# Tuning a minibinder against a YCII-related protein

The target is a YCII-related domain-containing protein from Phaeodactylum tricornutum: MFRLVVSPARPKGRQSSLYGAAAFVLRPPTRWTTCRSLVQHTVPLRAVQYILTYEYVPDVLEKRGPFRDEHLRLARDYVTENRAVAGGPTGAVGTNVPTGALFLFTDRDAAREFVARDPYVAHGIVTAHTIQEWNVVVQKADDDDGDSKRVHSKQQGPL

The starting design is a 64-residue minibinder: SEEERRMLKSIVNLLIDLWEALTSELKRMKKSGKASEKAIKELSDTIYEIRELIVAIDDIIKAQ

Predicted complex (target, then binder):
């Protein structure tokens, strides 16, 4: 079941469709609070995120071993500093061998720095990368998932 | 000091700009097919040395 939490994000009396491109892009200055706290605090993620995408060599599992600890530490540092949101391998379904990775950064410079520092890049494990602006228009509100908060702390796929 | 940290960060930012420019040039050289293997190797080595410098300075910044 999806938690369309009844999206109390917007009082009915608000006319947001109109002036709205600029206000929406600038993060609406809407001040509202719900006593139910269905949203933790309606502070939206930044309207703009940056997607870093990697392509890996076919033998990535073999080649990444010497560099994996440094790579993971780098990624965790950016998350701890709130400059990255998440990251992980892609394309592993069915084969257990990733073909690439995806990371989400809060600013373009963080993504650029990550690439320049990444031992996977420096040692040829990454064969190509892109950094692409992503305009977040729709995102999930997590406040009513209280009992599922423990799920995300269990797994950490290799990066 | 905070002044030293800010200076080191500025140096890192310049090195990242340089690293990106040289990496783009290396890709262009490889794609053209006209560059010698020696020229490609020399540029690749330079890019790696710049990366090592970026990492070393970042370690200094974090140790403060």

The site is mostly helical. On the target, it includes acidic E70, D77, E81 and E113, basic R112 and R117, and a largely nonpolar stretch containing V115, A116, P119, V121 and A122, followed by H123. The binder faces it with two helices.

All structures and binding outcomes here come from computation, not measurement. Each mutant carries one substitution and is compared with the incumbent, the best design so far.

## E42->K

E42, on the binder's second helix, has no steady contact with the target. What happens to binding if it becomes lysine?

Predicted binding increases, and this mutant becomes the incumbent. K42 makes no steady contact either, and the binder's D58 stops packing against the target's R117, so the contacts do not explain the gain.

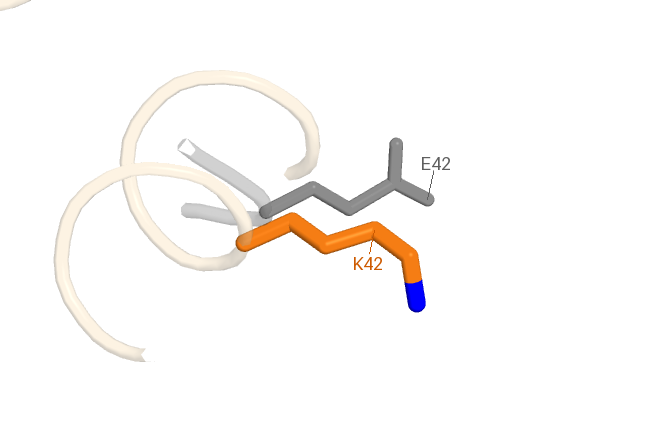
E42->K has no target residue near enough to draw; in these close-ups, the old side chain is gray, the new one orange and target residues blue. These views use one predicted model apiece and draw its polar contacts as dashes; only those that persist from model to model count as bonds in the text.

## D58->N

The binder's D58, also on the second helix, forms a salt bridge with the target's R117. How would asparagine affect recognition?

Predicted recognition looks essentially the same, so the incumbent stays. The pose shifts and N58 packs against R117, while the binder's I16 trades the target's A116 for R112. The new packing may offset the lost salt bridge.

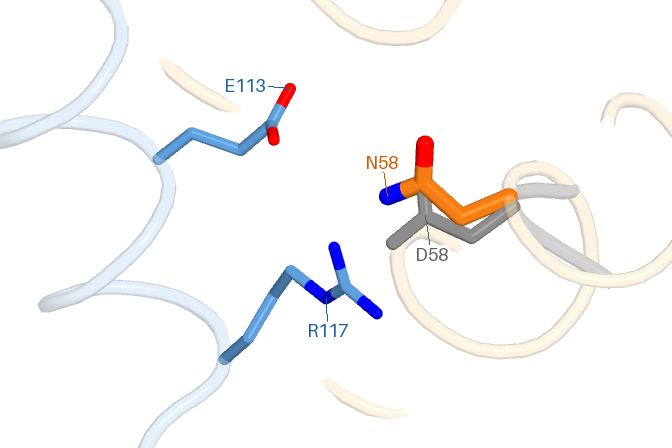
D58->N beside target E113 and R117, with the old binder overlaid on the new pose.

## W19->S

W19, on the binder's first helix, rests against the target's V115, A116 and V121. Would serine make the complex more or less stable?

The complex is predicted to be far less stable. S19 only grazes A116. Tryptophan's broad rings can cover all three nonpolar residues, and a small polar side chain probably leaves that patch exposed.

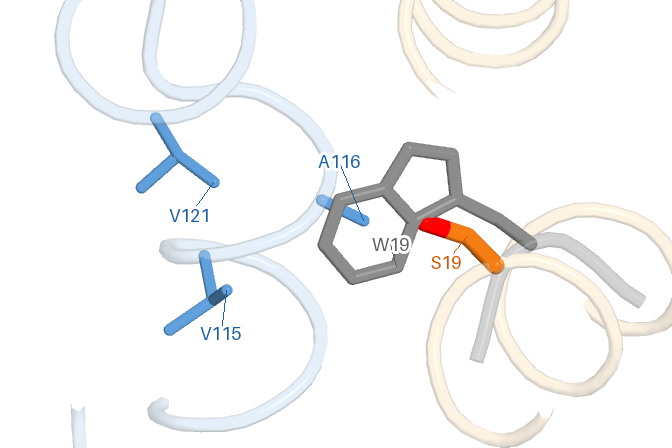
W19->S beside target V115, A116 and V121.

## R51->M

From the second helix, the binder's R51 forms a salt bridge with the target's E70, hydrogen-bonds to the backbone of R117 and lies against P119 and A122. What does methionine do to binding?

Predicted binding drops sharply, and no reliable pose emerges. Methionine is long and can pack, but it lacks arginine's charge and hydrogen-bond donors, which suggests that packing alone is insufficient here.

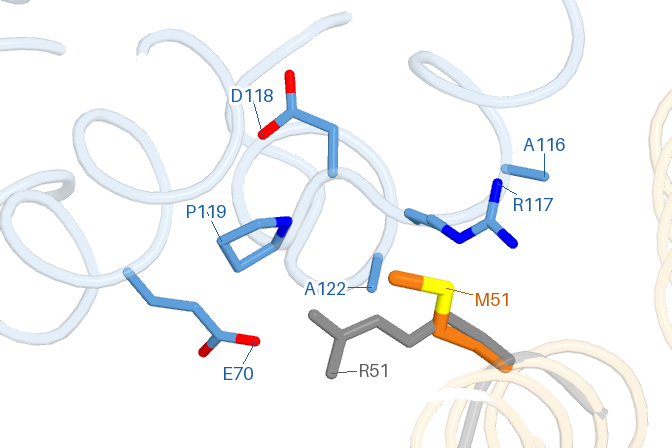
R51->M overlaid on the incumbent's pose, near target E70, R117, P119 and A122.

## I54->E

The binder's I54, about one turn further along, packs against the target's R117. How well is the target recognised with glutamate here?

Predicted recognition suffers badly, with no convincing placement of the binder. Glutamate could in principle pair with arginine, but arginine also offers a hydrocarbon stem to pack against. Replacing a nonpolar contact with a partly buried charge may be too costly.

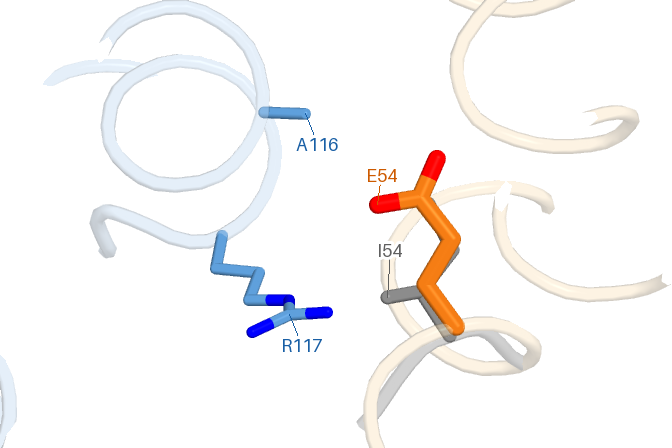
I54->E beside target A116 and R117.

## Y48->H

The binder's Y48, on the second helix, lies against the target's A122 and H123. Is the complex more or less stable with histidine?

Modelled stability falls steeply. H48 holds no steady target contact, and the binder's I16 loses touch with the target's A116. Although histidine is aromatic, it is probably too short or too polar to fill tyrosine's place.

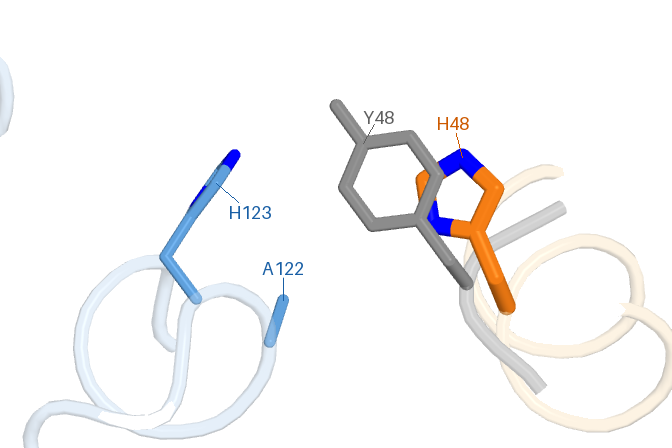
Y48->H beside target A122 and H123.

## R51->Q

The binder's R51 links the target's E70 to the R117 backbone while touching P119 and A122. What happens to binding with glutamine?

Binding is predicted to decrease greatly, and the pose becomes uncertain. Glutamine can donate hydrogen bonds, but it is shorter and neutral. Like methionine, it cannot form the salt bridge to E70, a plausible shared cause.

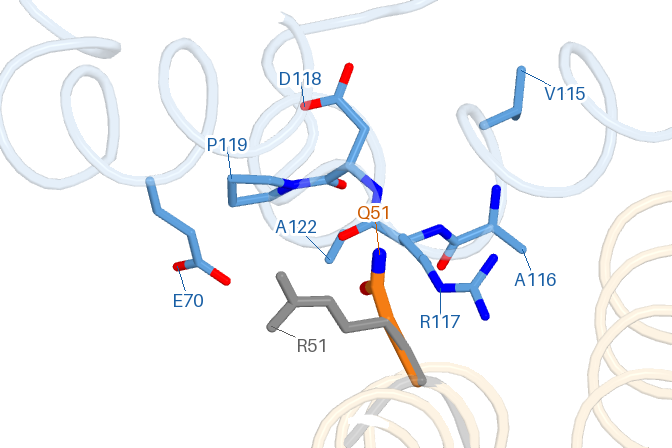
R51->Q overlaid on the incumbent's pose, near target E70, R117, P119 and A122.

## V55->I

V55, on the binder's second helix, makes no consistent contact with the target. How does the extra carbon of isoleucine affect recognition?

Predicted recognition improves, and I55 joins K42 in the incumbent. I55 reaches the target's R117, and the pose shifts. The binder's K62 gains a salt bridge to the target's E81, and I16 moves from the target's A116 to R112.

There are apparent costs: the binder's D58 approaches the like-charged target residue E113, and the binder's E20 loses its packing on R112, though it keeps the salt bridge. The added contacts with R117 and E81 likely outweigh these.

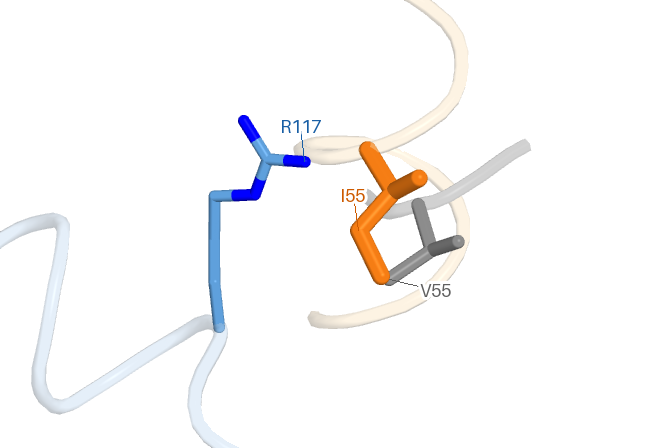
V55->I beside target R117.

## I16->V

I16, on the binder's first helix, now packs against the target's R112 and E113. Would removing a carbon to give valine make the complex more or less stable?

The complex is predicted to be more stable, so V16 is carried forward. It keeps both contacts, while the binder's V12 now meets the target's E113 and the binder's Y48 gains a hydrogen bond to the target's H123. The smaller side chain may let the helices settle more snugly.

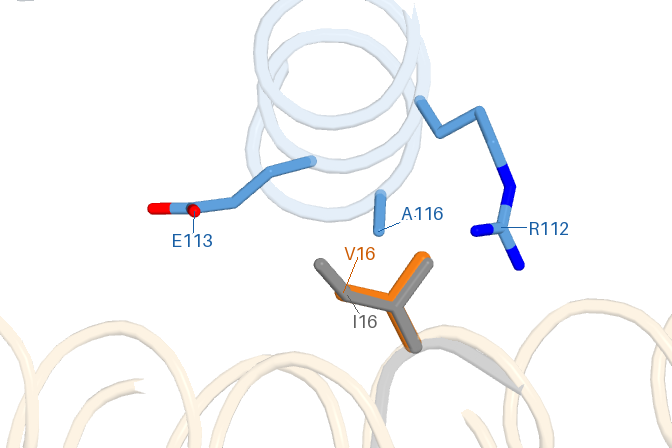
I16->V beside target R112, E113 and A116, with the old binder overlaid on the new pose.

## E20->L

The binder's E20, on the first helix, forms a salt bridge with the target's R112. What becomes of binding with leucine?

Predicted binding falls heavily, leaving no trustworthy pose. Leucine suits a helix but cannot pair with a charge. The binder's D17 also pairs with R112 in the incumbent, yet that acid alone seems insufficient.

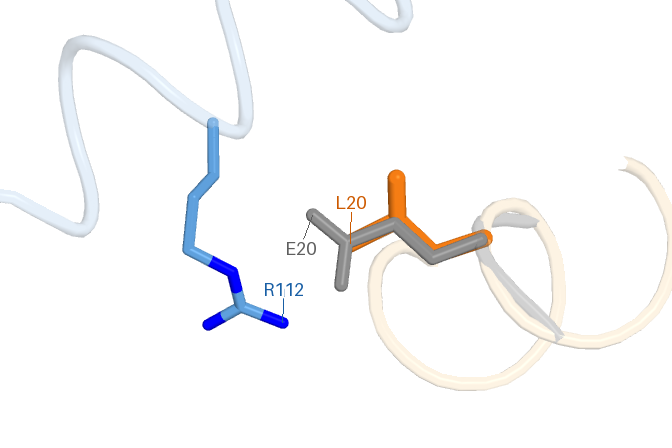
E20->L overlaid on the incumbent's pose, near target R112.

## K62->E

Near the end of the second helix, the binder's K62 forms salt bridges with the target's D77 and E81. How does glutamate affect recognition?

Recognition is predicted to be much worse, and the binder cannot be placed with confidence. Reversing the charge probably turns two attractions into repulsions.

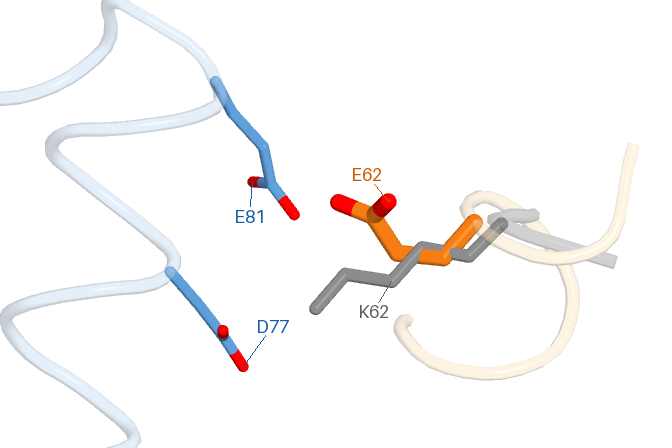
K62->E overlaid on the incumbent's pose, near target D77 and E81.

## E20->R

The binder's E20 pairs with the target's R112. Would arginine in its place give a more or less stable complex?

Predicted stability is far lower, with no dependable pose. Arginine would set one positive charge against another. Since neutral leucine also fares badly, the simplest inference is that this position needs its negative charge.

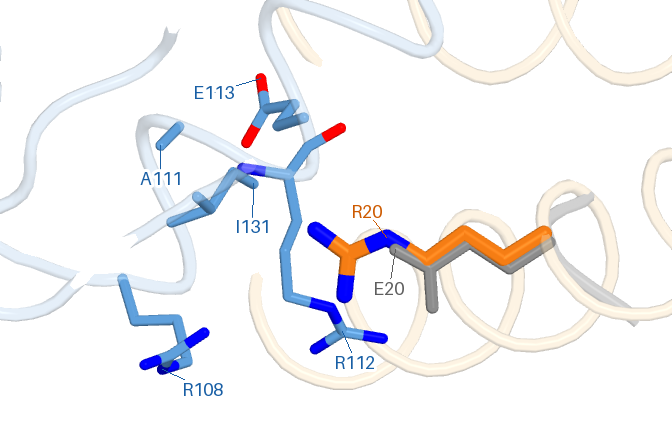
E20->R overlaid on the incumbent's pose, near target R108, R112 and E113.

## R51->N

In the current incumbent, the binder's R51 keeps its bonds to the target's E70 and R117 backbone, and packs against R117 and A122. What does asparagine do to binding?

Predicted binding decreases drastically, and no clear pose is found. Asparagine is neutral and even shorter than glutamine, so it is unlikely to span the two polar partners.

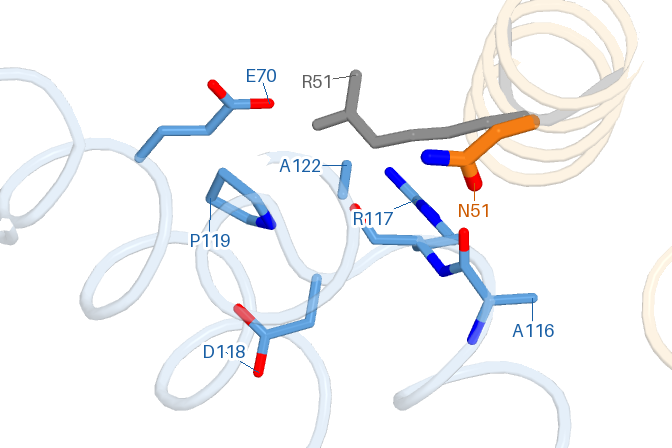
R51->N overlaid on the incumbent's pose, near target E70, R117 and A122.

## V16->R

The binder's V16 sits against the target's R112 and E113. How would recognition respond to arginine?

Predicted recognition deteriorates severely, and the pose is unresolved. Arginine might pair with E113, but it would also bring bulk and positive charge next to R112. With valine preferred even over isoleucine, space here seems limited.

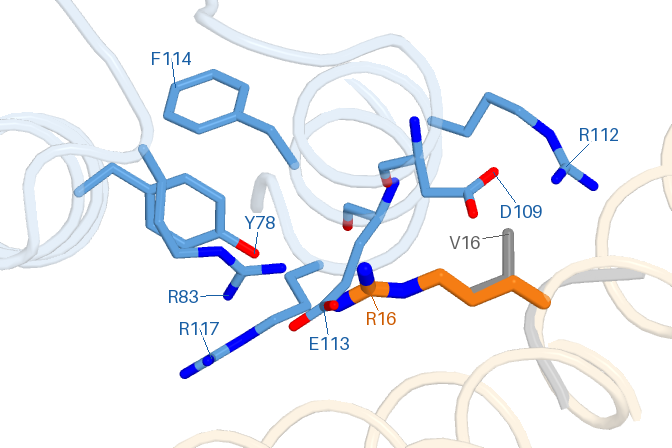
V16->R overlaid on the incumbent's pose, near target D109, R112, E113 and R117.

## R51->Q alongside I55 and V16

The binder's R51 still engages the target's E70, R117 and A122, but the incumbent has acquired I55 and V16 since glutamine was first tried. Does glutamine now make the complex more or less stable?

The complex is again predicted to be far less stable, with no reliable pose. The improvements elsewhere apparently cannot replace arginine's charge and reach.

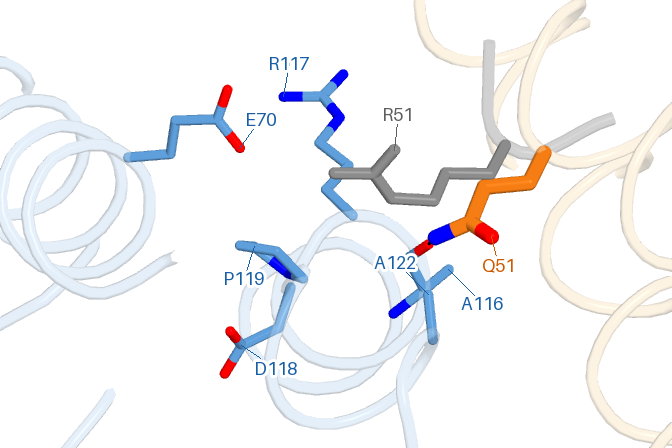
R51->Q beside target E70, R117, P119 and A122.

## V12->T

V12, on the binder's first helix, packs against the target's E113. What happens to binding with threonine?

Predicted binding stays about the same, and the incumbent keeps V12. T12 still touches E113, probably because threonine has nearly valine's shape. The binder's K62 loses its salt bridge to the target's D77, at no evident overall cost.

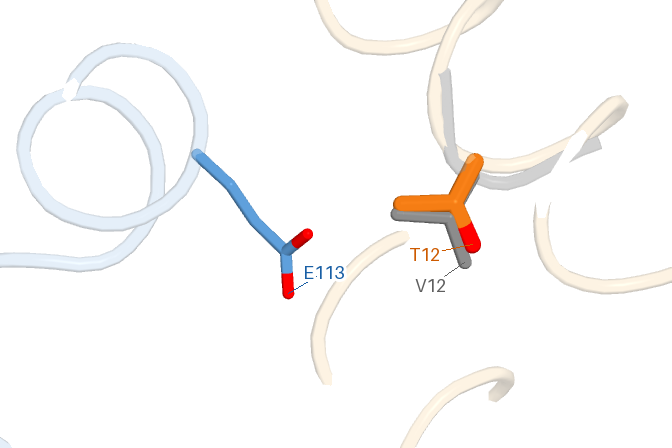
V12->T beside target E113.

## The resulting design

The best design combines E42->K, V55->I and I16->V. It is predicted to bind far better than the start, with a confidently modelled interface.

Its sequence is: SEEERRMLKSIVNLLVDLWEALTSELKRMKKSGKASEKAIKKLSDTIYEIRELIIAIDDIIKAQ

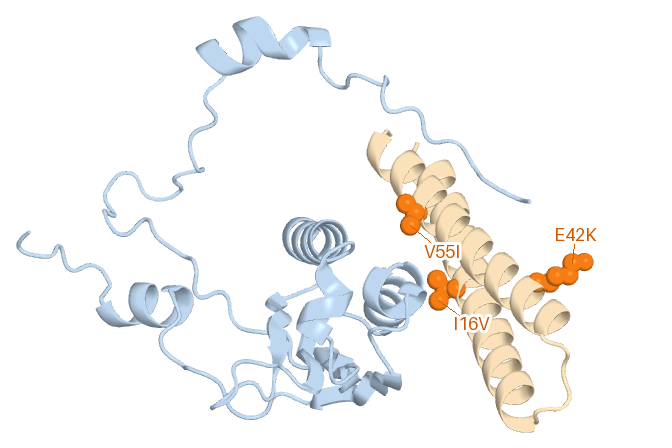
The final complex, with the target pale blue, the binder pale orange and the side chains that differ from the start as orange spheres.

## What this target wants

The predictions favor well-placed charges on the binder: arginine at 51 for the target's E70 and R117 backbone, glutamate at 20 for the target's R112, and lysine at 62 for the target's D77 and E81. The binder's D17 also pairs with R112, though it is not varied here.

They also favor large aromatics over the target's nonpolar stretch: tryptophan at binder position 19 against V115, A116 and V121, and tyrosine at 48 against A122 and H123. Isoleucines at 54 and 55 suit the target's R117, while compact valine at 16 fits against its R112 and E113. Binder position 12 tolerates threonine and 58 tolerates asparagine, and lysine at 42 is favored for reasons the contacts do not reveal.

The substitutions predicted to harm binding are those that neutralise 20 or 51, reverse the charge at 20 or 62, shrink either aromatic, or put glutamate at 54 or arginine at 16. An opposite charge nearby on the target is not reason enough to give up a nonpolar contact.